# Mutating a nanobody against a Pontibacter DUF4923 protein

The starting design is a 114-residue nanobody that rests against loops of a DUF4923 family protein from Pontibacter, using CDR2, CDR3 and part of its framework. All structures and binding outcomes here are computed predictions, and none comes from an experiment.

Target sequence: MKKLKFLSYLIATLLMVTTVSCDDDDDDALPNNTSLLTASEWTGDKVYFQGMDVTNNPLSPIDVKSVKITFKSDGTYSGQIEGVSKSGTWEFNQTETQIIMDKDTNDELIADIKRLTSTEFWAEGDFAGVGEDVEIRFVH

Starting nanobody: QVQLVESGGGLVQAGGSLRLSCAASGSSISDKAMGWYRQAPGKQRELVAAISPDGEALYADSVKGRFTLSRDNAKNTVYLQMNSLKPEDTAVYYCNVLYGGDYWGQGTQVTVSS

Computed backbone of the complex, before any changes:
């Protein structure tokens, strides 16, 4: 029961400033959102609910520092939450403002990307599966 | 299924105090994290305070130091003590189960005049 809810937690939101240009092939010379996201394993650092940092509080919906996720350029991901492994597919939406996990499956999740840099990845979505968004902030 | 009834709102002058109550019936809330929310006209409902089953509370920055959330499990009730009220605290206040609360009461109106 908790582990199924935690599988829903993997996704919420990004800021897409670094690669928003409508440029053609010259994007190879600059970091793009795919290369930022896929560079290495992300580790959960903080979780926010309704703007409140609940990371170290009994109100926290997960042990966020146990969350690890790796995105690969081939469109797959692997990760774990509290020792429970999961893998599947990922892609950006057209504007690269959202990550769509496990698209076209019963486990599909759409997350808003709030920040994506070389060191930080913040994502926001309905991790609990109950109509309430939480924001997980990853680092590496 | 839990039903929640908010009370204790009213009209107060800036700098005043109010104590809101959230009485639960139908089932116990003693094992539930509970939240107080507010909604001003034309704005989205926002969480202002949350309390764990063990009584640890968190507050939004806009109310920290002025509001105190507590619970009385014997009465199946949570309370929001609001001190040093400001006009921007004017809203309808609601309580709910923090995660997965689909049922909202009518709320209690708080109006703070300048």
């Amino acid at each position: 029961m908790k582990k199924l809810k935690f599988l829903s937690y993997l996704i919420a939101t990004l800021l897409m400033v670094t690669t928003v240009s409508c440029d053609d092939d010259d994007d190879d010379a600059l970091p793009n959102n795919t290369s930022l996201l896929t560079a290495s394993e992300w580790t959960g650092d903080k979780v926010y609910f309704q703007g409140m940092d609940v990371t170290n509080n009994p109100l926290s919906p997960i042990d966020v520092k146990s969350v690890k996720i790796t995105f690969k350029s081939d469109g797959t991901y692997s990760g774990q939450i509290e020792g429970v492994s999961k893998s599947g597919t990922w892609e950006f939406n057209q504007t690269e403002t959202q990550i769509i996990m496990d698209k076209d499956t019963n486990d599909e999740l759409i997350a808003d990307i709030k920040r994506l840099t070389s060191t930080e990845f913040w994502a926001e979505g309905d991790f609990a599966g109950v109509g309430e968004d939480v924001e997980i902030r990853f680092v590496h | 299924q839990v039903q929640l009834v908010e009370s204790g709102g009213g009209l107060v002058q800036a700098g005043g105090s109010l104590r809101l109550s959230c009485a639960a019936s139908g089932s116990s809330i003693s094992d539930k994290a509970m939240g107080w929310y507010r909604q001003a006209p034309g704005k989205q409902r926002e969480l202002v305070a949350a309390i764990s089953p063990d009584g640890e509370a968190l507050y939004a920055d806009s109310v920290k130091g002025r509001f105190t959330l507590s619970r009385d499990n014997a009465k199946n009730t949570v309370y929001l003590q609001m001190n040093s009220l400001k006009p921007e605290d004017t809203a309808v206040y609601y309580c709910n189960v923090l995660y997965g609360g689909d049922y909202w009461g009518q709320g209690t109106q708080v109006t703070v005049s300048s």

Numbering is sequential along each chain and follows no antibody scheme. Nanobody residues A50, S52, L58 and L98 surround target L59, while L47, L98 and Y99 of the nanobody meet target F49. Each round mutates the incumbent, the best design so far.

## Round 1: S52D/Y99S/G100T

Nanobody S52 lies against target L59, and G100 grazes target V130 and E132. Nanobody Y99 contacts target F49 and P61 and hydrogen-bonds to the L59 backbone. Mutating all three is predicted to weaken binding, and the starting design stays. No reliable pose emerges; losing the aromatic ring is a plausible cause, though not an isolated one.

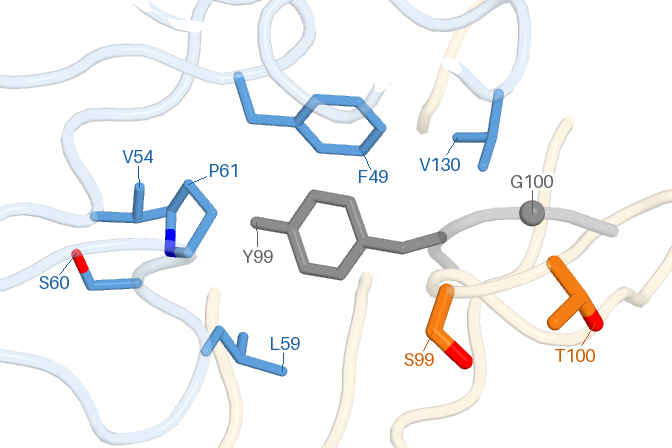
Y99S and G100T overlaid on the earlier pose near target F49, L59, P61 and V130, with old side chains gray, new ones orange and target residues blue. In every panel, a dashed line is a polar contact in that particular model; the discussion ignores those that don't recur across predictions.

## Round 2: Y99K

Lysine replaces the tyrosine that touches target F49, L59 and P61. The calculation disfavors the change and cannot place the variant with confidence. A flexible, charged chain probably substitutes poorly for a flat ring among nonpolar neighbors.

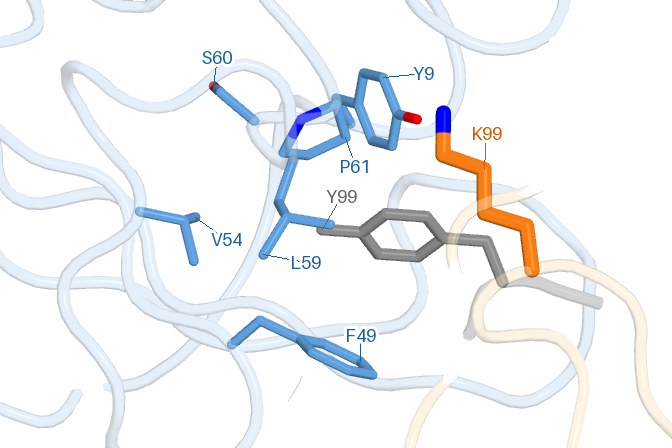
Y99K overlaid on the earlier pose beside target F49, L59 and P61.

## Round 3: A33R/G100S/D102K

Nanobody A33 just reaches target L59, G100 brushes target V130 and E132, and D102 has no lasting partner. This combination is predicted to strengthen binding and becomes the incumbent.

R33 lies along target L59 and hydrogen-bonds to the backbone of P58 and S60. S100 grazes target E132, K102 grazes target V130, and Y99 gains contact with target V134. Both the arginine's reach and added positive charge near an acidic target may contribute.

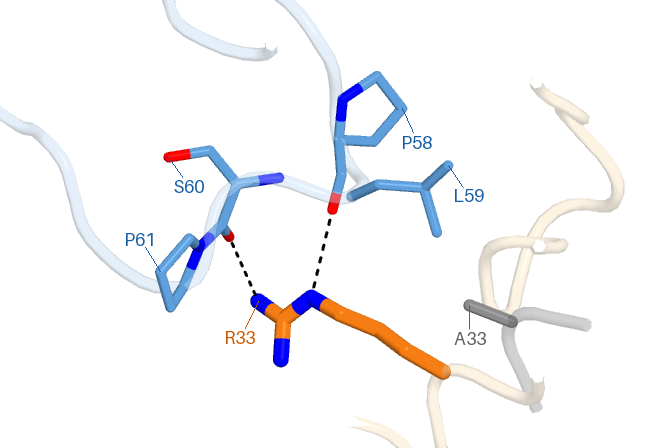
A33R beside target P58, L59, S60 and P61.

## Round 4: A50Y

In CDR2, the methyl group of A50 sits against target L59. Tyrosine here is predicted to be severely damaging and is discarded. There is no dependable pose to inspect, but the space probably cannot hold a ring.

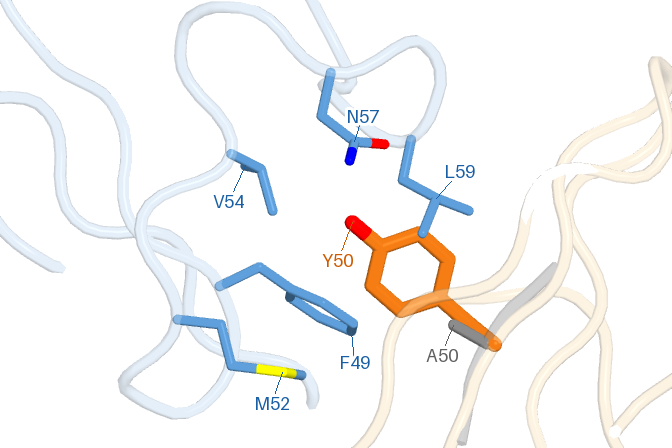
A50Y overlaid on the earlier pose among target F49, V54 and L59.

## Round 5: R33Q

In CDR1, R33 contacts target L59 and bonds to the backbone on either side of it. Glutamine is predicted to impair binding, so arginine stays. Q33 keeps the contacts with target P58 and L59 but loses the bond to S60, while nanobody L98 gains contact with L59. The missing charge or shorter chain may matter as much as that bond.

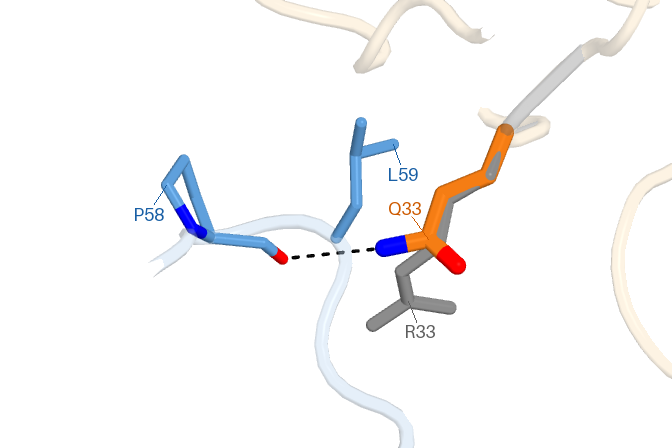
R33Q near target P58 and L59, with the old binder overlaid on the new pose.

## Round 6: R33A/G101R/K102D

Two reversions remove R33, which holds target P58 through S60, and K102, which skims target V130. Arginine also replaces G101, which has no stable contact. The set is disfavored by the calculation and dropped.

A33 hardly reaches target L59, and D102 finds no partner. R101 hydrogen-bonds with target G131 and E132 and forms a salt bridge with D133, so the reversions seem to cost more than these contacts return.

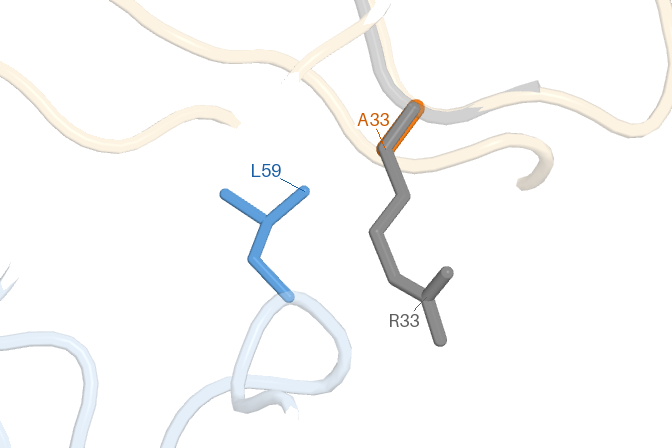
R33A beside target L59, with the old binder overlaid on the new pose.

## Round 7: I51M/L58Y/S100R

Nanobody L58 rests on target M52 and L59, while I51 and S100 lightly touch target L59 and E132, respectively. Predicted binding weakens sharply, and the incumbent stands. No trustworthy pose results. Tyrosine may crowd the surface around target L59, but either accompanying mutation could be responsible.

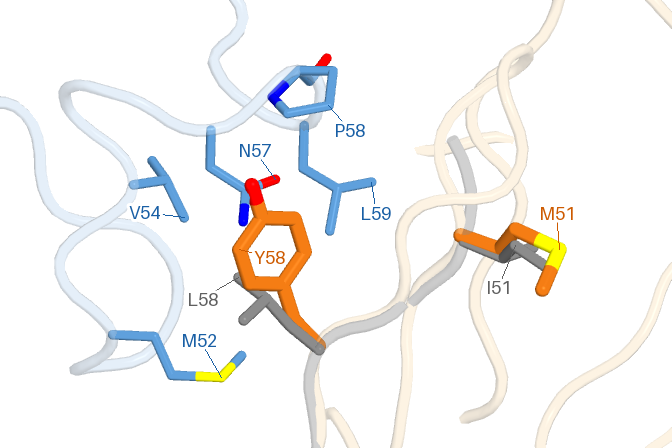
L58Y and I51M overlaid on the earlier pose near target M52, V54 and L59.

## Round 8: G101R

G101, still without a steady partner, now becomes arginine with R33 and K102 in place. The mutation is predicted to be advantageous and is carried forward. R101 hydrogen-bonds to the backbone of target G131 and leans on E132, probably giving CDR3 a hold on this acidic loop. This supports blaming the reversions in round 6.

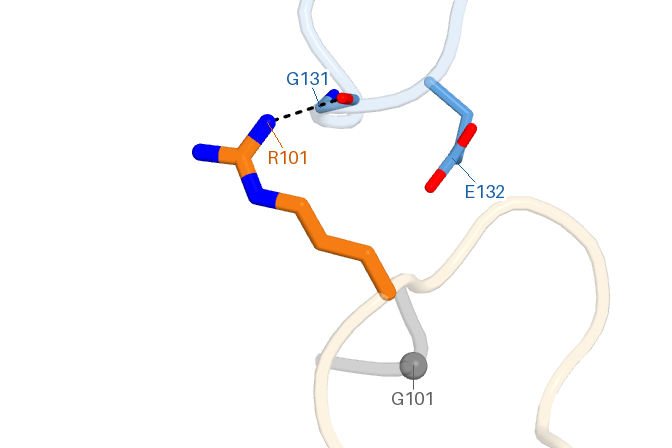
G101R beside target G131 and E132, with the old binder overlaid on the new pose.

## Round 9: I51F/S100N/R101N

Nanobody I51 and S100 make only glancing contact with target L59 and E132, whereas R101 engages target G131 and E132. The calculation strongly disfavors this variant, which is set aside. Its placement is uncertain, so contacts cannot explain the result, although phenylalanine might distort CDR2.

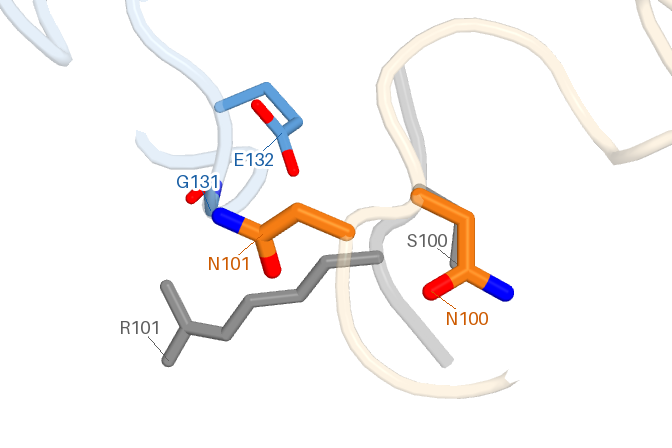
R101N and S100N overlaid on the earlier pose near target G131 and E132.

## Round 10: E56Y

E56 in CDR2 only brushes target N56 and P58. Tyrosine is predicted to improve binding and joins the incumbent. Y56 spreads across target N57, P58 and L59, and rings commonly pack well against proline. That gain apparently outweighs the contacts lost between nanobody Y37, L58 and Y99 and target F49, M52 and V130, respectively.

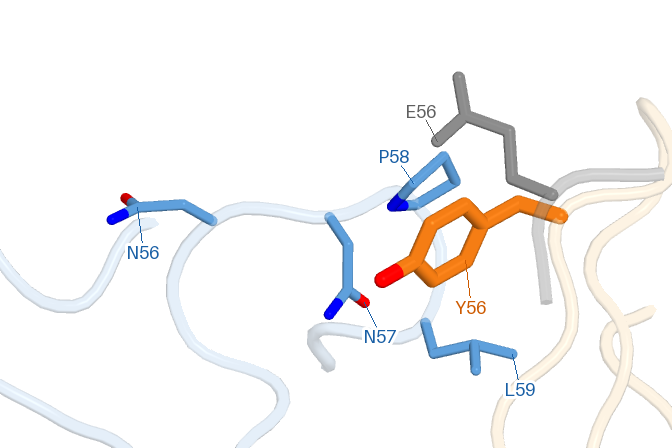
E56Y beside target N56, N57, P58 and L59.

## Round 11: R33K/L58M/S100T

Nanobody R33 and L58 both touch target L59, with R33 also bonding to the flanking backbone; S100 now lacks a consistent contact. The calculation favors the three mutations, and all are kept.

K33 stays against target L59 without the backbone bonds, which suggests they are dispensable here. M58 spans target M52 and L59, and T100 grazes target V130 and E132. Flexible methionine may fit its nonpolar patch better, but its share of the gain is unknown.

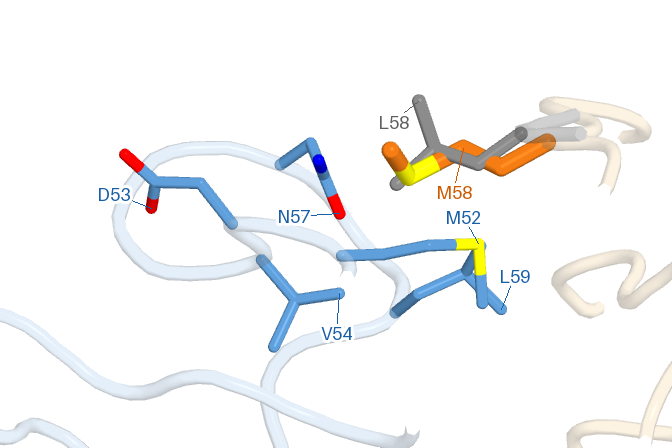
L58M among target M52, V54, N57 and L59.

## Round 12: S52N/Y56N/Y99V

Nanobody S52 and Y56 cover target P58 and L59, with Y56 extending to N57. Y99 meets target F49, P61 and V134 and hydrogen-bonds with L59 and E132. The replacements are predicted to impair binding greatly and are not retained. No convincing pose remains, plausibly because two broad aromatic surfaces disappear together.

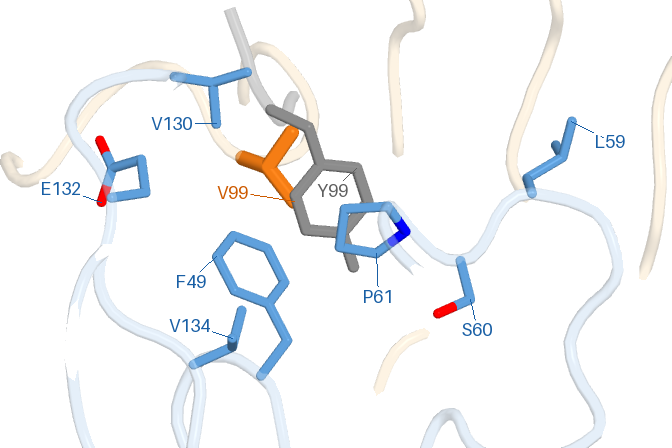
Y99V among target F49, L59, P61, E132 and V134.

## Round 13: K33R/Y56A/L98S

Nanobody K33 touches target L59, Y56 covers target N57 through L59, and L98 abuts target F49. A large loss of binding is predicted, leaving the incumbent unchanged. The pose is unresolved. Since arginine served at position 33 earlier, trimming Y56, L98 or both is the likelier cause.

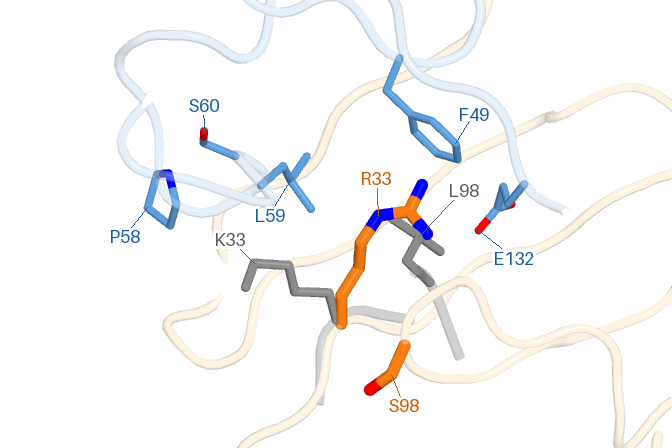
K33R and L98S overlaid on the earlier pose near target F49, P58 and L59.

## Round 14: R101P

In the current incumbent, R101 merely skims target V130. Proline is predicted to be tolerated, with no clear gain, so arginine remains. P101 sits more closely against target V130, and the arginine apparently has little left to lose.

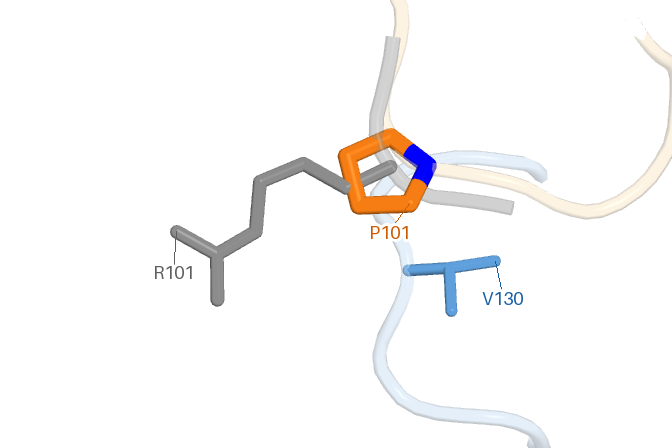
R101P beside target V130.

## Round 15: R101S

Serine replaces the same arginine at the edge of target V130. Predicted binding is essentially unchanged, and the incumbent is retained. S101 makes a similarly faint contact, suggesting that this side chain matters less than it did in round 8.

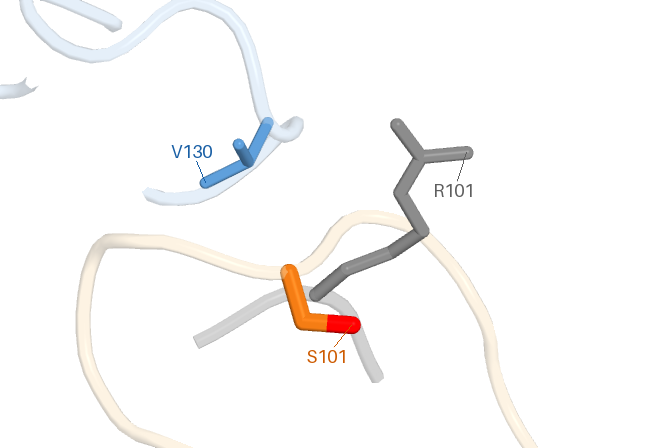
R101S beside target V130.

## The resulting design: A33K/E56Y/L58M/G100T/G101R/D102K

The best design is the one from round 11. It is predicted to bind far better than the starting nanobody, through a confidently modelled interface.

Final nanobody: QVQLVESGGGLVQAGGSLRLSCAASGSSISDKKMGWYRQAPGKQRELVAAISPDGYAMYADSVKGRFTLSRDNAKNTVYLQMNSLKPEDTAVYYCNVLYTRKYWGQGTQVTVSS

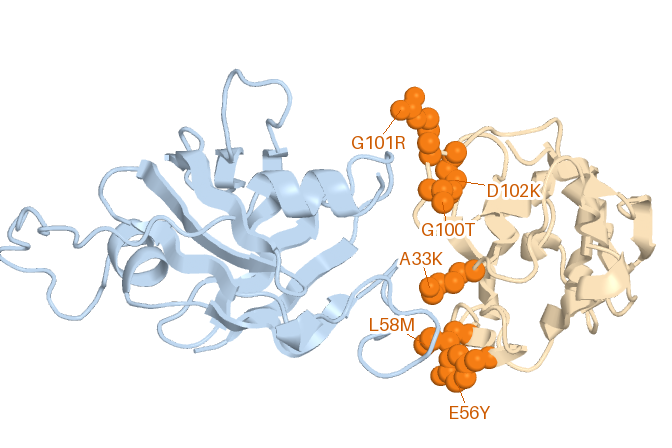
The whole final complex, with the target pale blue, the binder pale orange and side chains that differ from the start as orange spheres.

## What the target wants from a binder

The predictions favor a binder that encloses target L59 and covers nearby F49, P58 and P61. On the nanobody, this means tyrosine at 99 against target F49, P61 and V134, and another tyrosine at 56 along target N57 through L59. Position 50 is best kept small, and position 33 suits a long, positively charged side chain. Nanobody L47, S52, M58 and L98 complete the packing, although none is tested alone.

Positive charge in CDR3 appears to suit the target's acidic loop, where target E132 forms a salt bridge with nanobody K102 and a hydrogen bond with framework Y37. In the final setting, position 101 accepts arginine, proline or serine.

The calculations argue against replacing Y99, putting a ring at 50 or making position 33 neutral. With less certainty, because the mutations come in groups, they also disfavor larger residues at 51, a ring at 58 and small ones at 56 or 98.